User: A tyrosine in one of the target's loops sits among side chains from two helices of a 73-residue minibinder. The target is a cell wall hydrolase SleB domain-containing protein from Coccinellidae, possibly just one domain of it.

Target sequence: MSPSEMRFFVLVLFNFLFTAKLFESVSALTDREIFAKTVYGEARGEPVEGQIWVAWVIKNRARANKKYWGGSKIGDVCRHPYQFEPWNGKTDIIITEPAVYKRIKTLTDQIYDDPPSQDPTDGSQYFHSTYMKKYPSWVKNCKKTRTIGHHIFYKALR

Starting binder: MKLVDFLKDRFVNQPPSHPLTPAEEELHERIAKYVEKLVGDEPEFDPDNDEDYEVYEKLAKRMIEKIKELKKE

Here is the predicted structure of the unmutated complex.
């Protein structure tokens, strides 16, 4: 390989590696961003306490590390197929109310880092909308913990 | 638990934080009927059992494709 060919190859490789890294950095959603966007999509119109409880349900699911909930990573729990409606058939959640999102992000960033001892939900792992005409079948295997806004929260009986 | 109930909980009984429109209600009914036809009401299911979960994963792929189909109608 001639010196000219080596310099050309090195320059091409460097530009490819640099642009690939930059592109990945710009396009990737972090677990914290996925967490905040999930709570925003599920609960942006709910009381702050309801937003906190939705966040803790997600975190409690991640701690349980179940395949049917997407495992132990908060972002995987959030985007597990057909678990949280805002993600259904989508790769991102559109933020139409940035000020609301910013406040939710502050809450979810703190909850992301909180130890389990800070869980206010008594280990709640389920919720559904008060708008449902027919409740999910799993309700019969759960204890209601609380109704907040338009969500009913539950913990598993076992 | 029943496999039919697990599938319905995943694909039908996952309501948005708003009331459903009549079109959405009809879609949910059609999906529920498809699930009943697909698996019936007898099979048991343990989502923590690896063999059961593999069967579910194949069914979930079919469910996702069917839902896309039904939404186009």
């Amino acid at each position: 390989m001639s010196p000219s060919e080596m310099r050309f190859f090195v320059l091409v490789l460097f530009n490819f590696l640099f642009t690939a890294k930059l592109f990945e950095s710009v396009s990737a959603l972090t677990d914290r961003e996925i967490f905040a966007k999930t709570v925003y999509g599920e609960a942006r119109g709910e009381p702050v306490e309801g937003q906190i409880w939705v966040a803790w349900v997600i975190k409690n699911r991640a701690r349980a590390n179940k395949k049917y909930w997407g495992g132990s990573k908060i972002g995987d729990v959030c985007r597990h197929p057909y678990q949280f409606e805002p993600w259904n058939g989508k790769t991102d959640i559109i933020i139409t109310e940035p000020a609301v999102y910013k406040r939710i992000k502050t809450l979810t960033d703190q909850i992301y880092d909180d130890p389990p001892s800070q869980d206010p939900t008594d280990g709640s792992q389920y919720f559904h909308s008060t708008y449902m005409k027919k409740y999910p079948s799993w309700v019969k295997n759960c204890k209601k913990t609380r109704t907040i806004g338009h969500h009913i929260f539950y913990k598993a009986l076992r | 638990m029943k496999l039919v109930d697990f599938l319905k909980d995943r694909f039908v009984n996952q309501p948005p934080s708003h009331p459903l429109t009549p079109a959405e209600e009809e879609l949910h009914e059609r999906i529920a009927k498809y699930v009943e036809k697909l698996v019936g009401d007898e099979p048991e299911f343990d989502p923590d059992n690896d063999e059961d979960y593999e069967v579910y994963e194949k069914l979930a792929k079919r469910m996702i494709e069917k839902i896309k189909e039904l939404k186009k109608e």

How do the two meet?

Reply: All structures and binding outcomes here come from computation, not measurement. That tyrosine is the target's Tyr82. Nearby, the binder's first helix reaches target Tyr68 and Pro136 through Trp138, the loop after it runs past target Tyr131, and the start of its third helix faces target Lys66 and Lys67. Each variant is compared with the working design, the best so far.

User: Does R10V/Q14E raise binding?

Reply: It doesn't; predicted binding falls. The binder's Arg10, in the first helix, hydrogen-bonds to target His80 and the Tyr68 backbone, while its loop residue Gln14 bonds to target Asn88 and the Tyr82 backbone. Valine and glutamate only graze the target. Either replacement could be responsible.

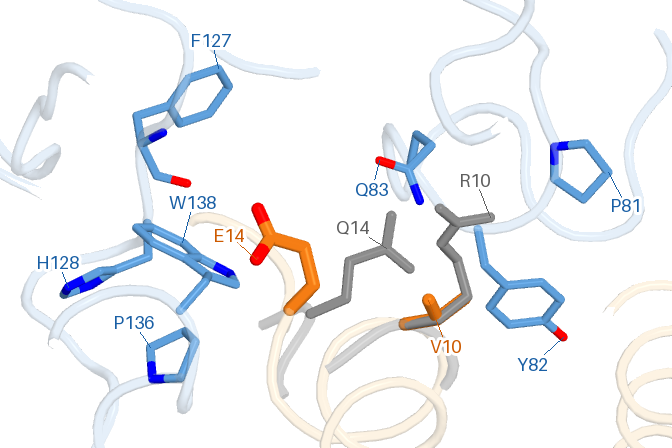
R10V/Q14E near target Tyr82, Gln83 and Trp138, with old side chains in gray, new ones in orange and target residues in blue. Each close-up shows one of several predicted models, with close polar atoms joined by dashes; the text counts only contacts that most of the models share.

User: Should Y53K be considered a gain-of-binding variant?

Reply: No, it loses a great deal of predicted binding. The binder's Tyr53, in the third helix, lies against target Lys67 and Tyr68 and hydrogen-bonds to the Lys67 backbone. With lysine, no reliable complex emerges. Losing the ring and adding positive charge beside a target lysine may both hurt.

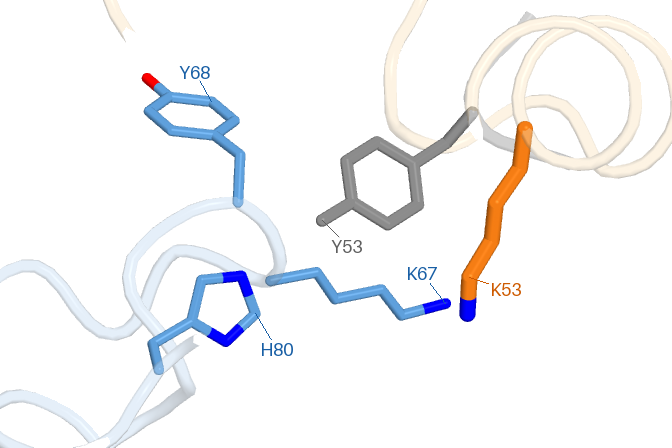
Y53K with target Lys67, Tyr68 and His80.

User: After R10N, does the binder hold the target more or less avidly?

Reply: Less avidly, the prediction suggests. Asparagine hydrogen-bonds to target Gln83, but seems too short to reach arginine's partners, His80 and Tyr68. The binder's Asp9 also loses its bond to the target's Trp138 backbone.

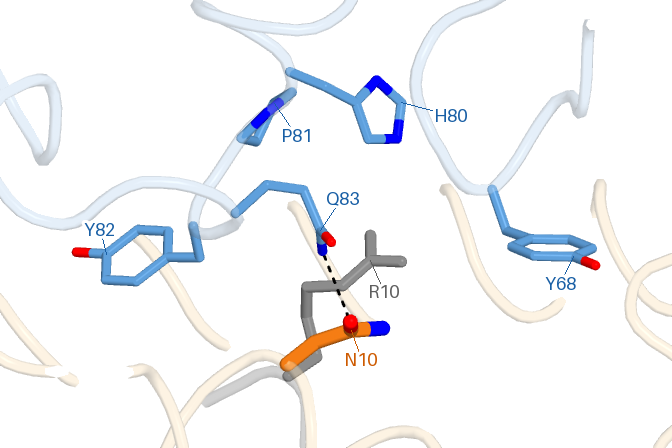
R10N with target Tyr68, His80 and Gln83.

User: Evaluate the effect of R10Y on affinity.

Reply: Predicted affinity decreases sharply. Tyrosine keeps the bond to target His80, adds one to the Pro81 backbone and lies along His80 through Gln83. However, the Tyr68 bond goes, and binder Asp9 leaves target Pro136. Such ample contact hardly explains so large a loss; perhaps arginine's charge and flexibility matter.

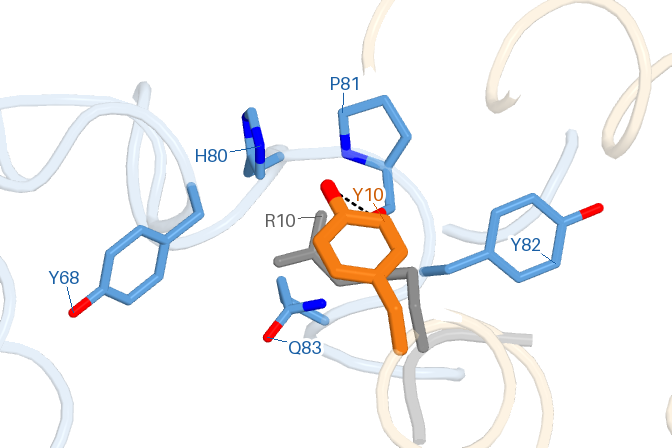
R10Y with target His80, Pro81, Tyr82 and Gln83.

User: Say whether Q14A raises binding.

Reply: It does in the prediction, and this becomes the working design. Alanine gives up glutamine's hydrogen bonds to target Tyr82 and Asn88 and merely brushes Tyr82, while binder Ile64 gains contact with target Pro81. A small side chain may let the binder settle better around this target loop.

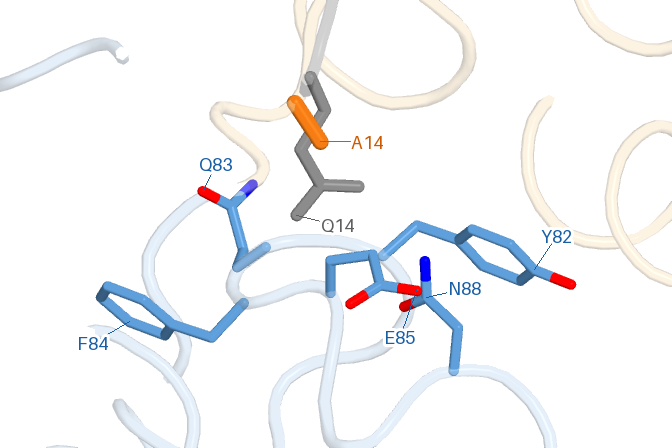
Q14A with target Tyr82, Gln83 and Asn88.

User: Does P16Q count as a gain-of-binding variant?

Reply: Yes, it gains predicted binding and is carried forward. The binder's loop residue Pro16 scarcely reaches Ser129, in a target strand, whereas Gln16 hydrogen-bonds to it through its own backbone. Proline has no amide hydrogen and restricts the chain, so removing it plausibly allows that bond, although binder Pro15 loses contact with target His128.

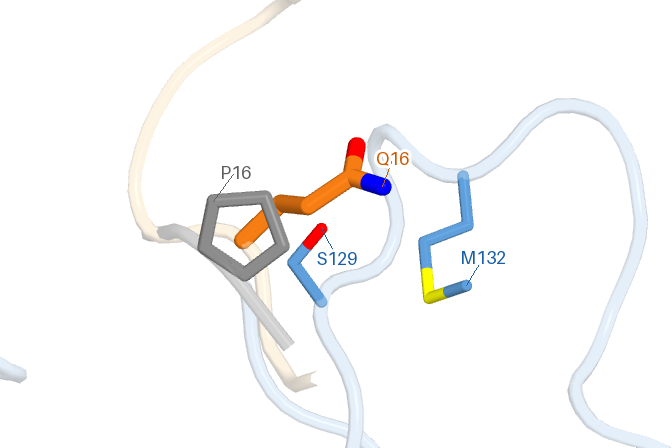
P16Q with target Ser129 and Met132.

User: With D5N/D9S, is the target bound more or less avidly?

Reply: Far less avidly, it seems, and the model finds no dependable arrangement. In the binder's first helix, Asp5 rests on target Ser137, and Asp9 hydrogen-bonds to Ser137 and the backbone of Ser137 and Trp138. A carboxylate suits the exposed amides at the start of a target helix, but these replacements are not tested separately.

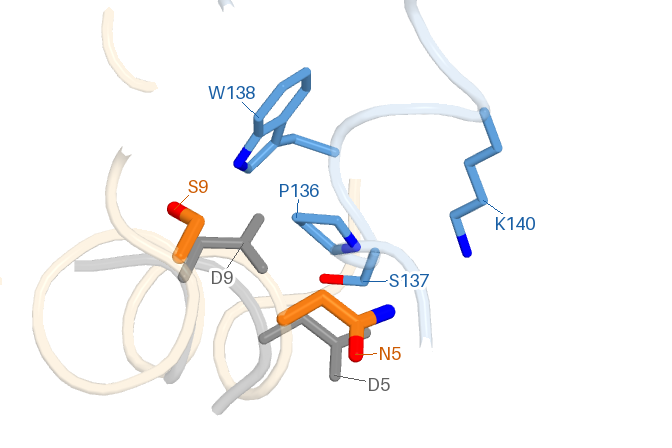
D5N/D9S with target Pro136, Ser137 and Trp138.

User: What does P19F/P47R do to affinity?

Reply: It has no discernible effect on predicted affinity, so the working design stays. Both positions are in binder loops. Phe19 rests on target Tyr131 as proline does. Arg47 keeps proline's contact with target Tyr68 and adds hydrogen bonds to Tyr68 and Tyr126, while binder Asn13 loses target Met132. The added bonds bring the pair no net benefit.

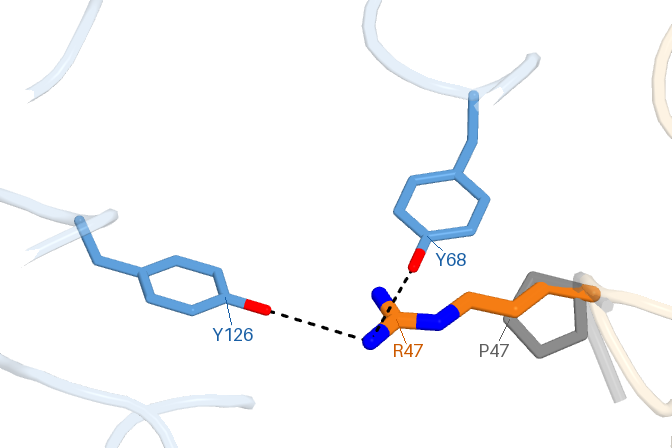
P47R with target Tyr68 and Tyr126.

User: Does D48E raise binding?

Reply: It doesn't; it lowers modelled binding. Glutamate preserves the salt bridge from this binder loop to target Lys66 and also leans on target Tyr68. Binder Phe6 loses Tyr68, Ile64 loses target Pro81, and Arg10 switches partners. The longer side chain may be crowding the space around Tyr68.

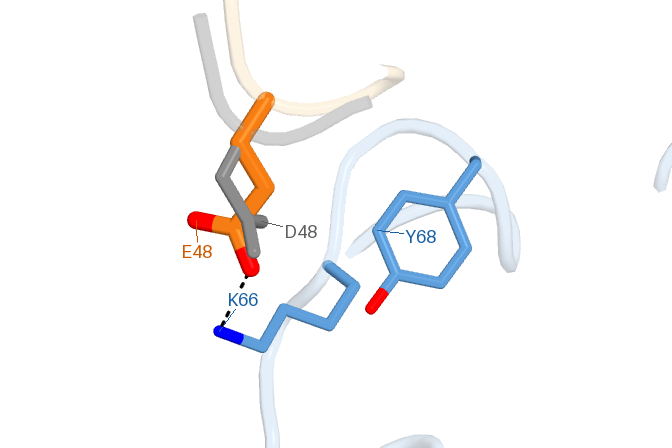
D48E with target Lys66 and Tyr68.

User: Is F6I/I64A a gain-of-binding variant?

Reply: No, the predicted loss is large. Isoleucine at binder position 6 still meets target Tyr68, but Ala64, in the third helix, hardly reaches target Tyr82 and loses Pro81. Binder Asp9 also sheds much of its contact with target Pro136 through Trp138. Thinner hydrophobic packing is a plausible cause, though neither replacement is isolated.

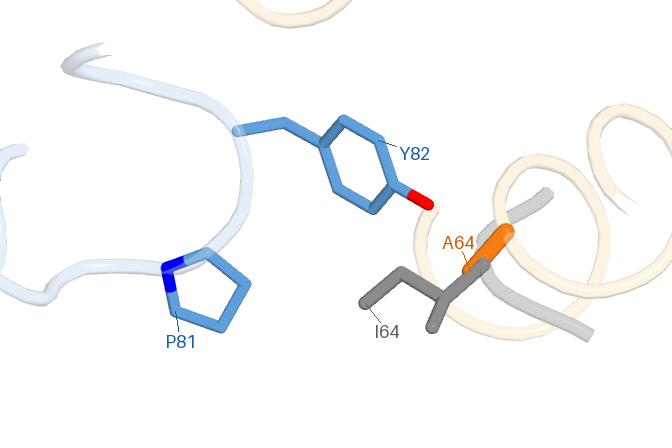
I64A with target Pro81 and Tyr82.

User: After A14K, is binding more or less avid?

Reply: Less avid, by the prediction. Lysine only skims target Tyr82, Asn88 and Met132, and binder Asn13 loses Met132. Alanine outperforms both lysine and glutamine here, which suggests that a long side chain is a burden at this turn of the binder.

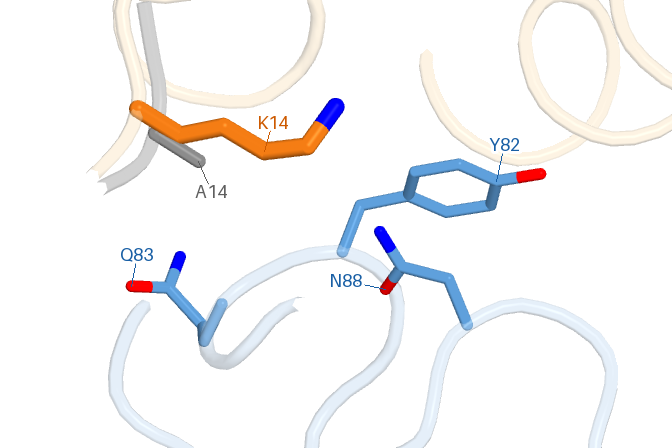
A14K with target Tyr82, Gln83 and Asn88.

User: Evaluate R10E for its effect on affinity.

Reply: Computed affinity drops steeply, with no trustworthy placement of the binder. In the working design, Arg10 lies on target Tyr82 and donates a hydrogen bond to the Pro81 backbone. Glutamate cannot donate that bond and reverses the charge. Since neutral replacements also fare worse, arginine's combination of reach and positive charge probably matters.

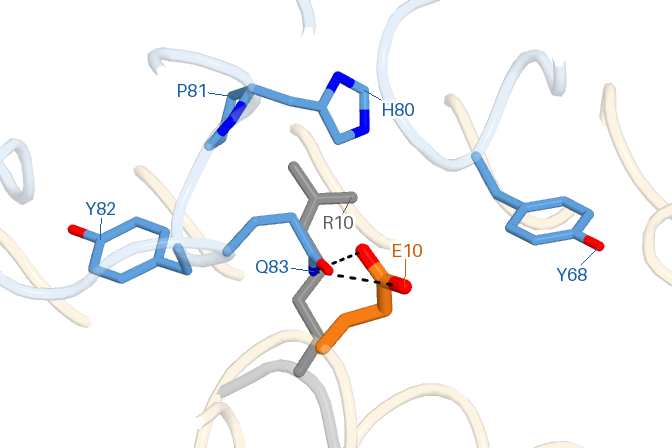
R10E with target His80, Pro81 and Tyr82.

User: Say whether F11V improves binding.

Reply: It doesn't; predicted binding is much lower. Valine still touches target Tyr82 from the binder's first helix, but binder Arg10 loses Tyr82, Asp9 loses target Pro136 and Asn13 loses target Met132. The phenylalanine ring may help position this whole stretch.

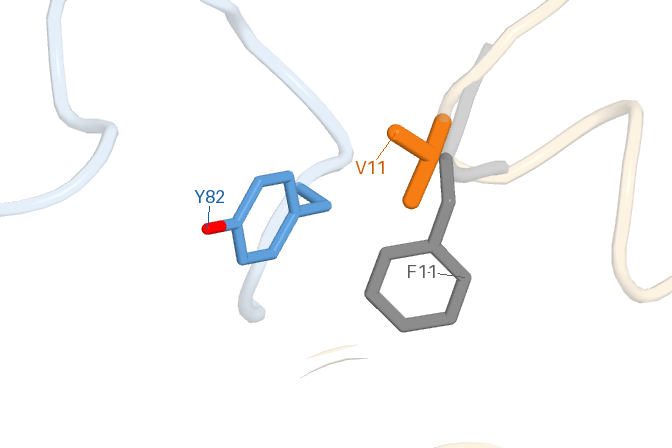
F11V with target Tyr82.

User: Should F6M/Y53L be considered a gain-of-binding variant?

Reply: No, it is expected to lose binding. Met6 stays on target Tyr68, and Leu53 stays on target Lys67 and Tyr68. Leucine has no hydroxyl, however, and the bond to the Lys67 backbone disappears, as does binder Asp50's salt bridge to Lys67. The share due to each replacement is unknown.

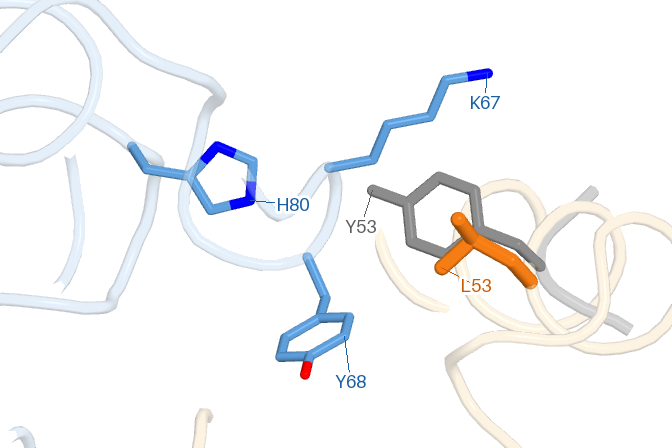
Y53L with target Lys67, Tyr68 and His80.

User: With Y53I, does the binder bind more or less avidly?

Reply: Much less avidly, the model suggests. Isoleucine likewise keeps the packing on target Lys67 and Tyr68 but loses the backbone bond. Binder Asp50's salt bridge goes too, and Arg10 leaves target Pro81 and Tyr82. Every replacement at position 53 removes both ring and hydroxyl, which may be needed together.

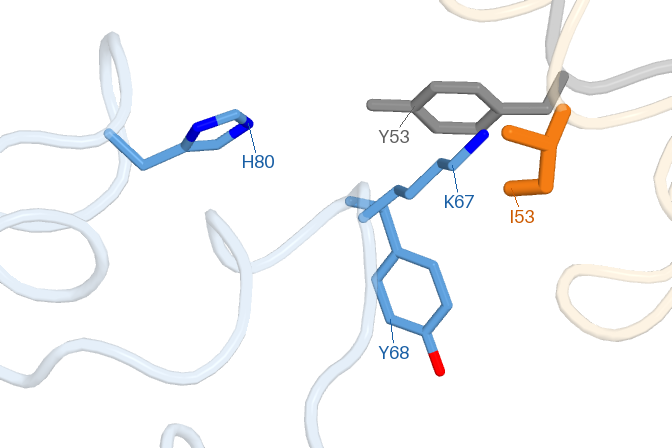
Y53I with target Lys67, Tyr68 and His80.

User: How does D48M affect affinity?

Reply: Predicted affinity decreases greatly. Methionine lies against target Lys66 and Tyr68 but cannot form aspartate's salt bridge. As with glutamate, binder Phe6 loses Tyr68 and Arg10 shifts. Together, these variants suggest that extra length costs something here and losing the negative charge costs more.

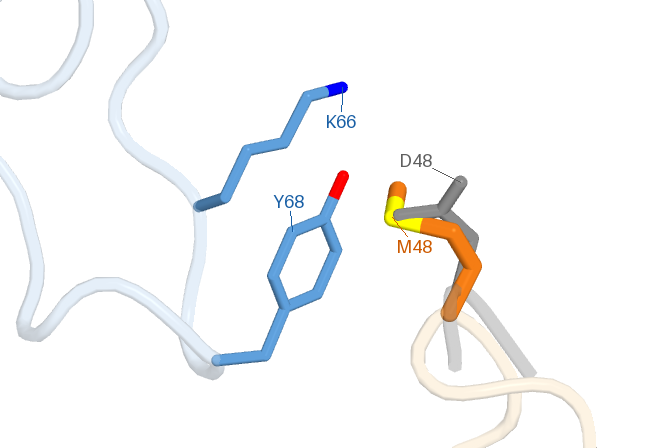
D48M with target Lys66 and Tyr68.

User: Does F6K/E25M raise binding?

Reply: It doesn't; computed binding declines. Lys6 still lies on target Tyr68, though without an aromatic face. In the binder's second helix, Glu25 forms a salt bridge with target Lys133, whereas methionine makes no lasting contact. Either loss could account for the result.

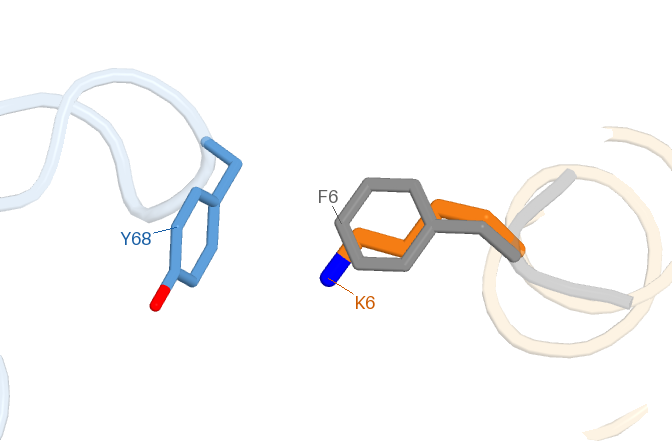
F6K with target Tyr68.

User: Is P15N/L38I a gain-of-binding variant?

Reply: Yes, it gains predicted binding and becomes the working design. The binder's Pro15 rests on target Phe127. Asparagine keeps that contact, adds His128, and hydrogen-bonds to target Glu42 and the Ser129 backbone. Binder Ser17 gains a backbone bond to target Glu85, while Asn13 leaves target Met132 and Pro136. Position 38, in the second helix, has no persistent target contact before or after. The new polar bonds are a plausible explanation, but an indirect contribution from Ile38 remains possible.

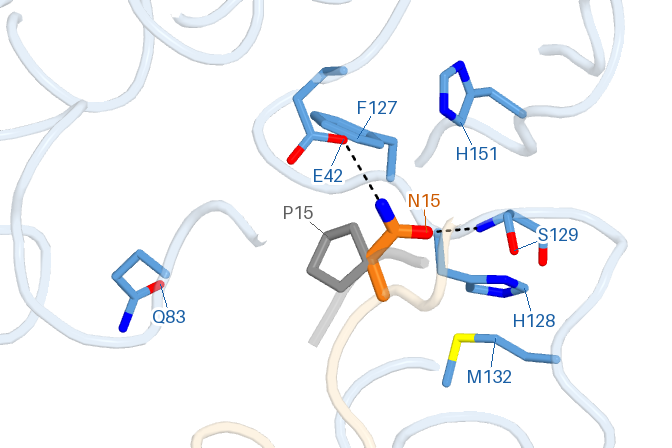
P15N with target Glu42, Phe127, His128 and Ser129.

User: After F11L/E25L, is the target bound more or less avidly?

Reply: Far less avidly, according to the prediction. Leu11 still meets target Tyr82, and position 25 only brushes target Lys133 with either side chain. Binder Asp9 loses target Pro136 and its Trp138 bond, and Arg10 trades target Pro81 for Tyr68 and His80. This resembles the disturbance with F11V, pointing toward the missing ring, although E25L may contribute.

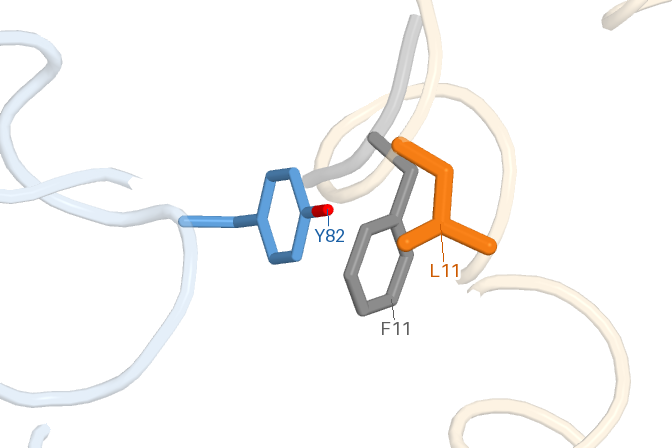
F11L with target Tyr82.

User: Which design is best overall?

Reply: The one carrying Q14A/P15N/Q16's backbone freedom and the second-helix change, in full Q14A/P15N/P16Q/L38I. It is predicted to bind far better than the starting design, with a confidently modelled interface.

Final binder: MKLVDFLKDRFVNANQSHPLTPAEEELHERIAKYVEKIVGDEPEFDPDNDEDYEVYEKLAKRMIEKIKELKKE

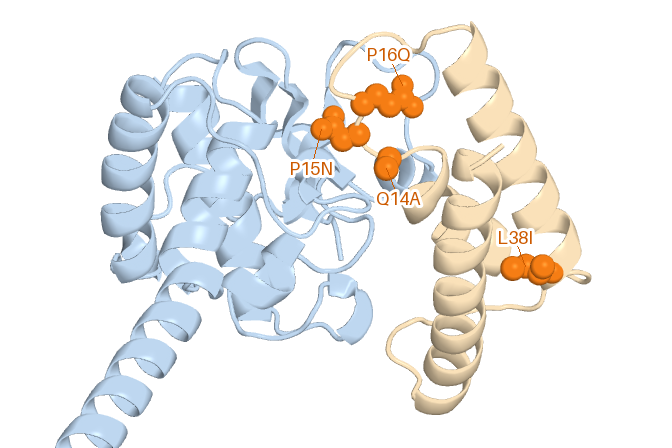
The whole final complex, with the target in pale blue, the binder in pale orange and side chains that differ from the start as orange spheres.

User: What does this target want from a binder?

Reply: Around target Pro81 and Tyr82, the predictions favor arginine at binder position 10 and phenylalanine at 11, with Ile64 and Ile67 supplying hydrophobic packing. At target Lys66 through Tyr68, they favor a short acid at binder position 48 and tyrosine at 53, alongside Phe6 and Asp50. The binder's Asp5 and Asp9 are best kept against the target helix beginning at Ser137, though the evidence covers them only as a pair.

In the binder's first loop, the predictions favor a small residue at 14 and a backbone free to bond with target Ser129 at 16. Asparagine at 15, reaching target Glu42 and Ser129, is favored in company with Ile38. Positions 19 and 47 tolerate the larger side chains tried together.

The changes to avoid are long side chains at 14 or 48, aliphatic substitutes for the rings at 11 and 53, lysine at 53, and replacing Arg10, especially with glutamate or tyrosine.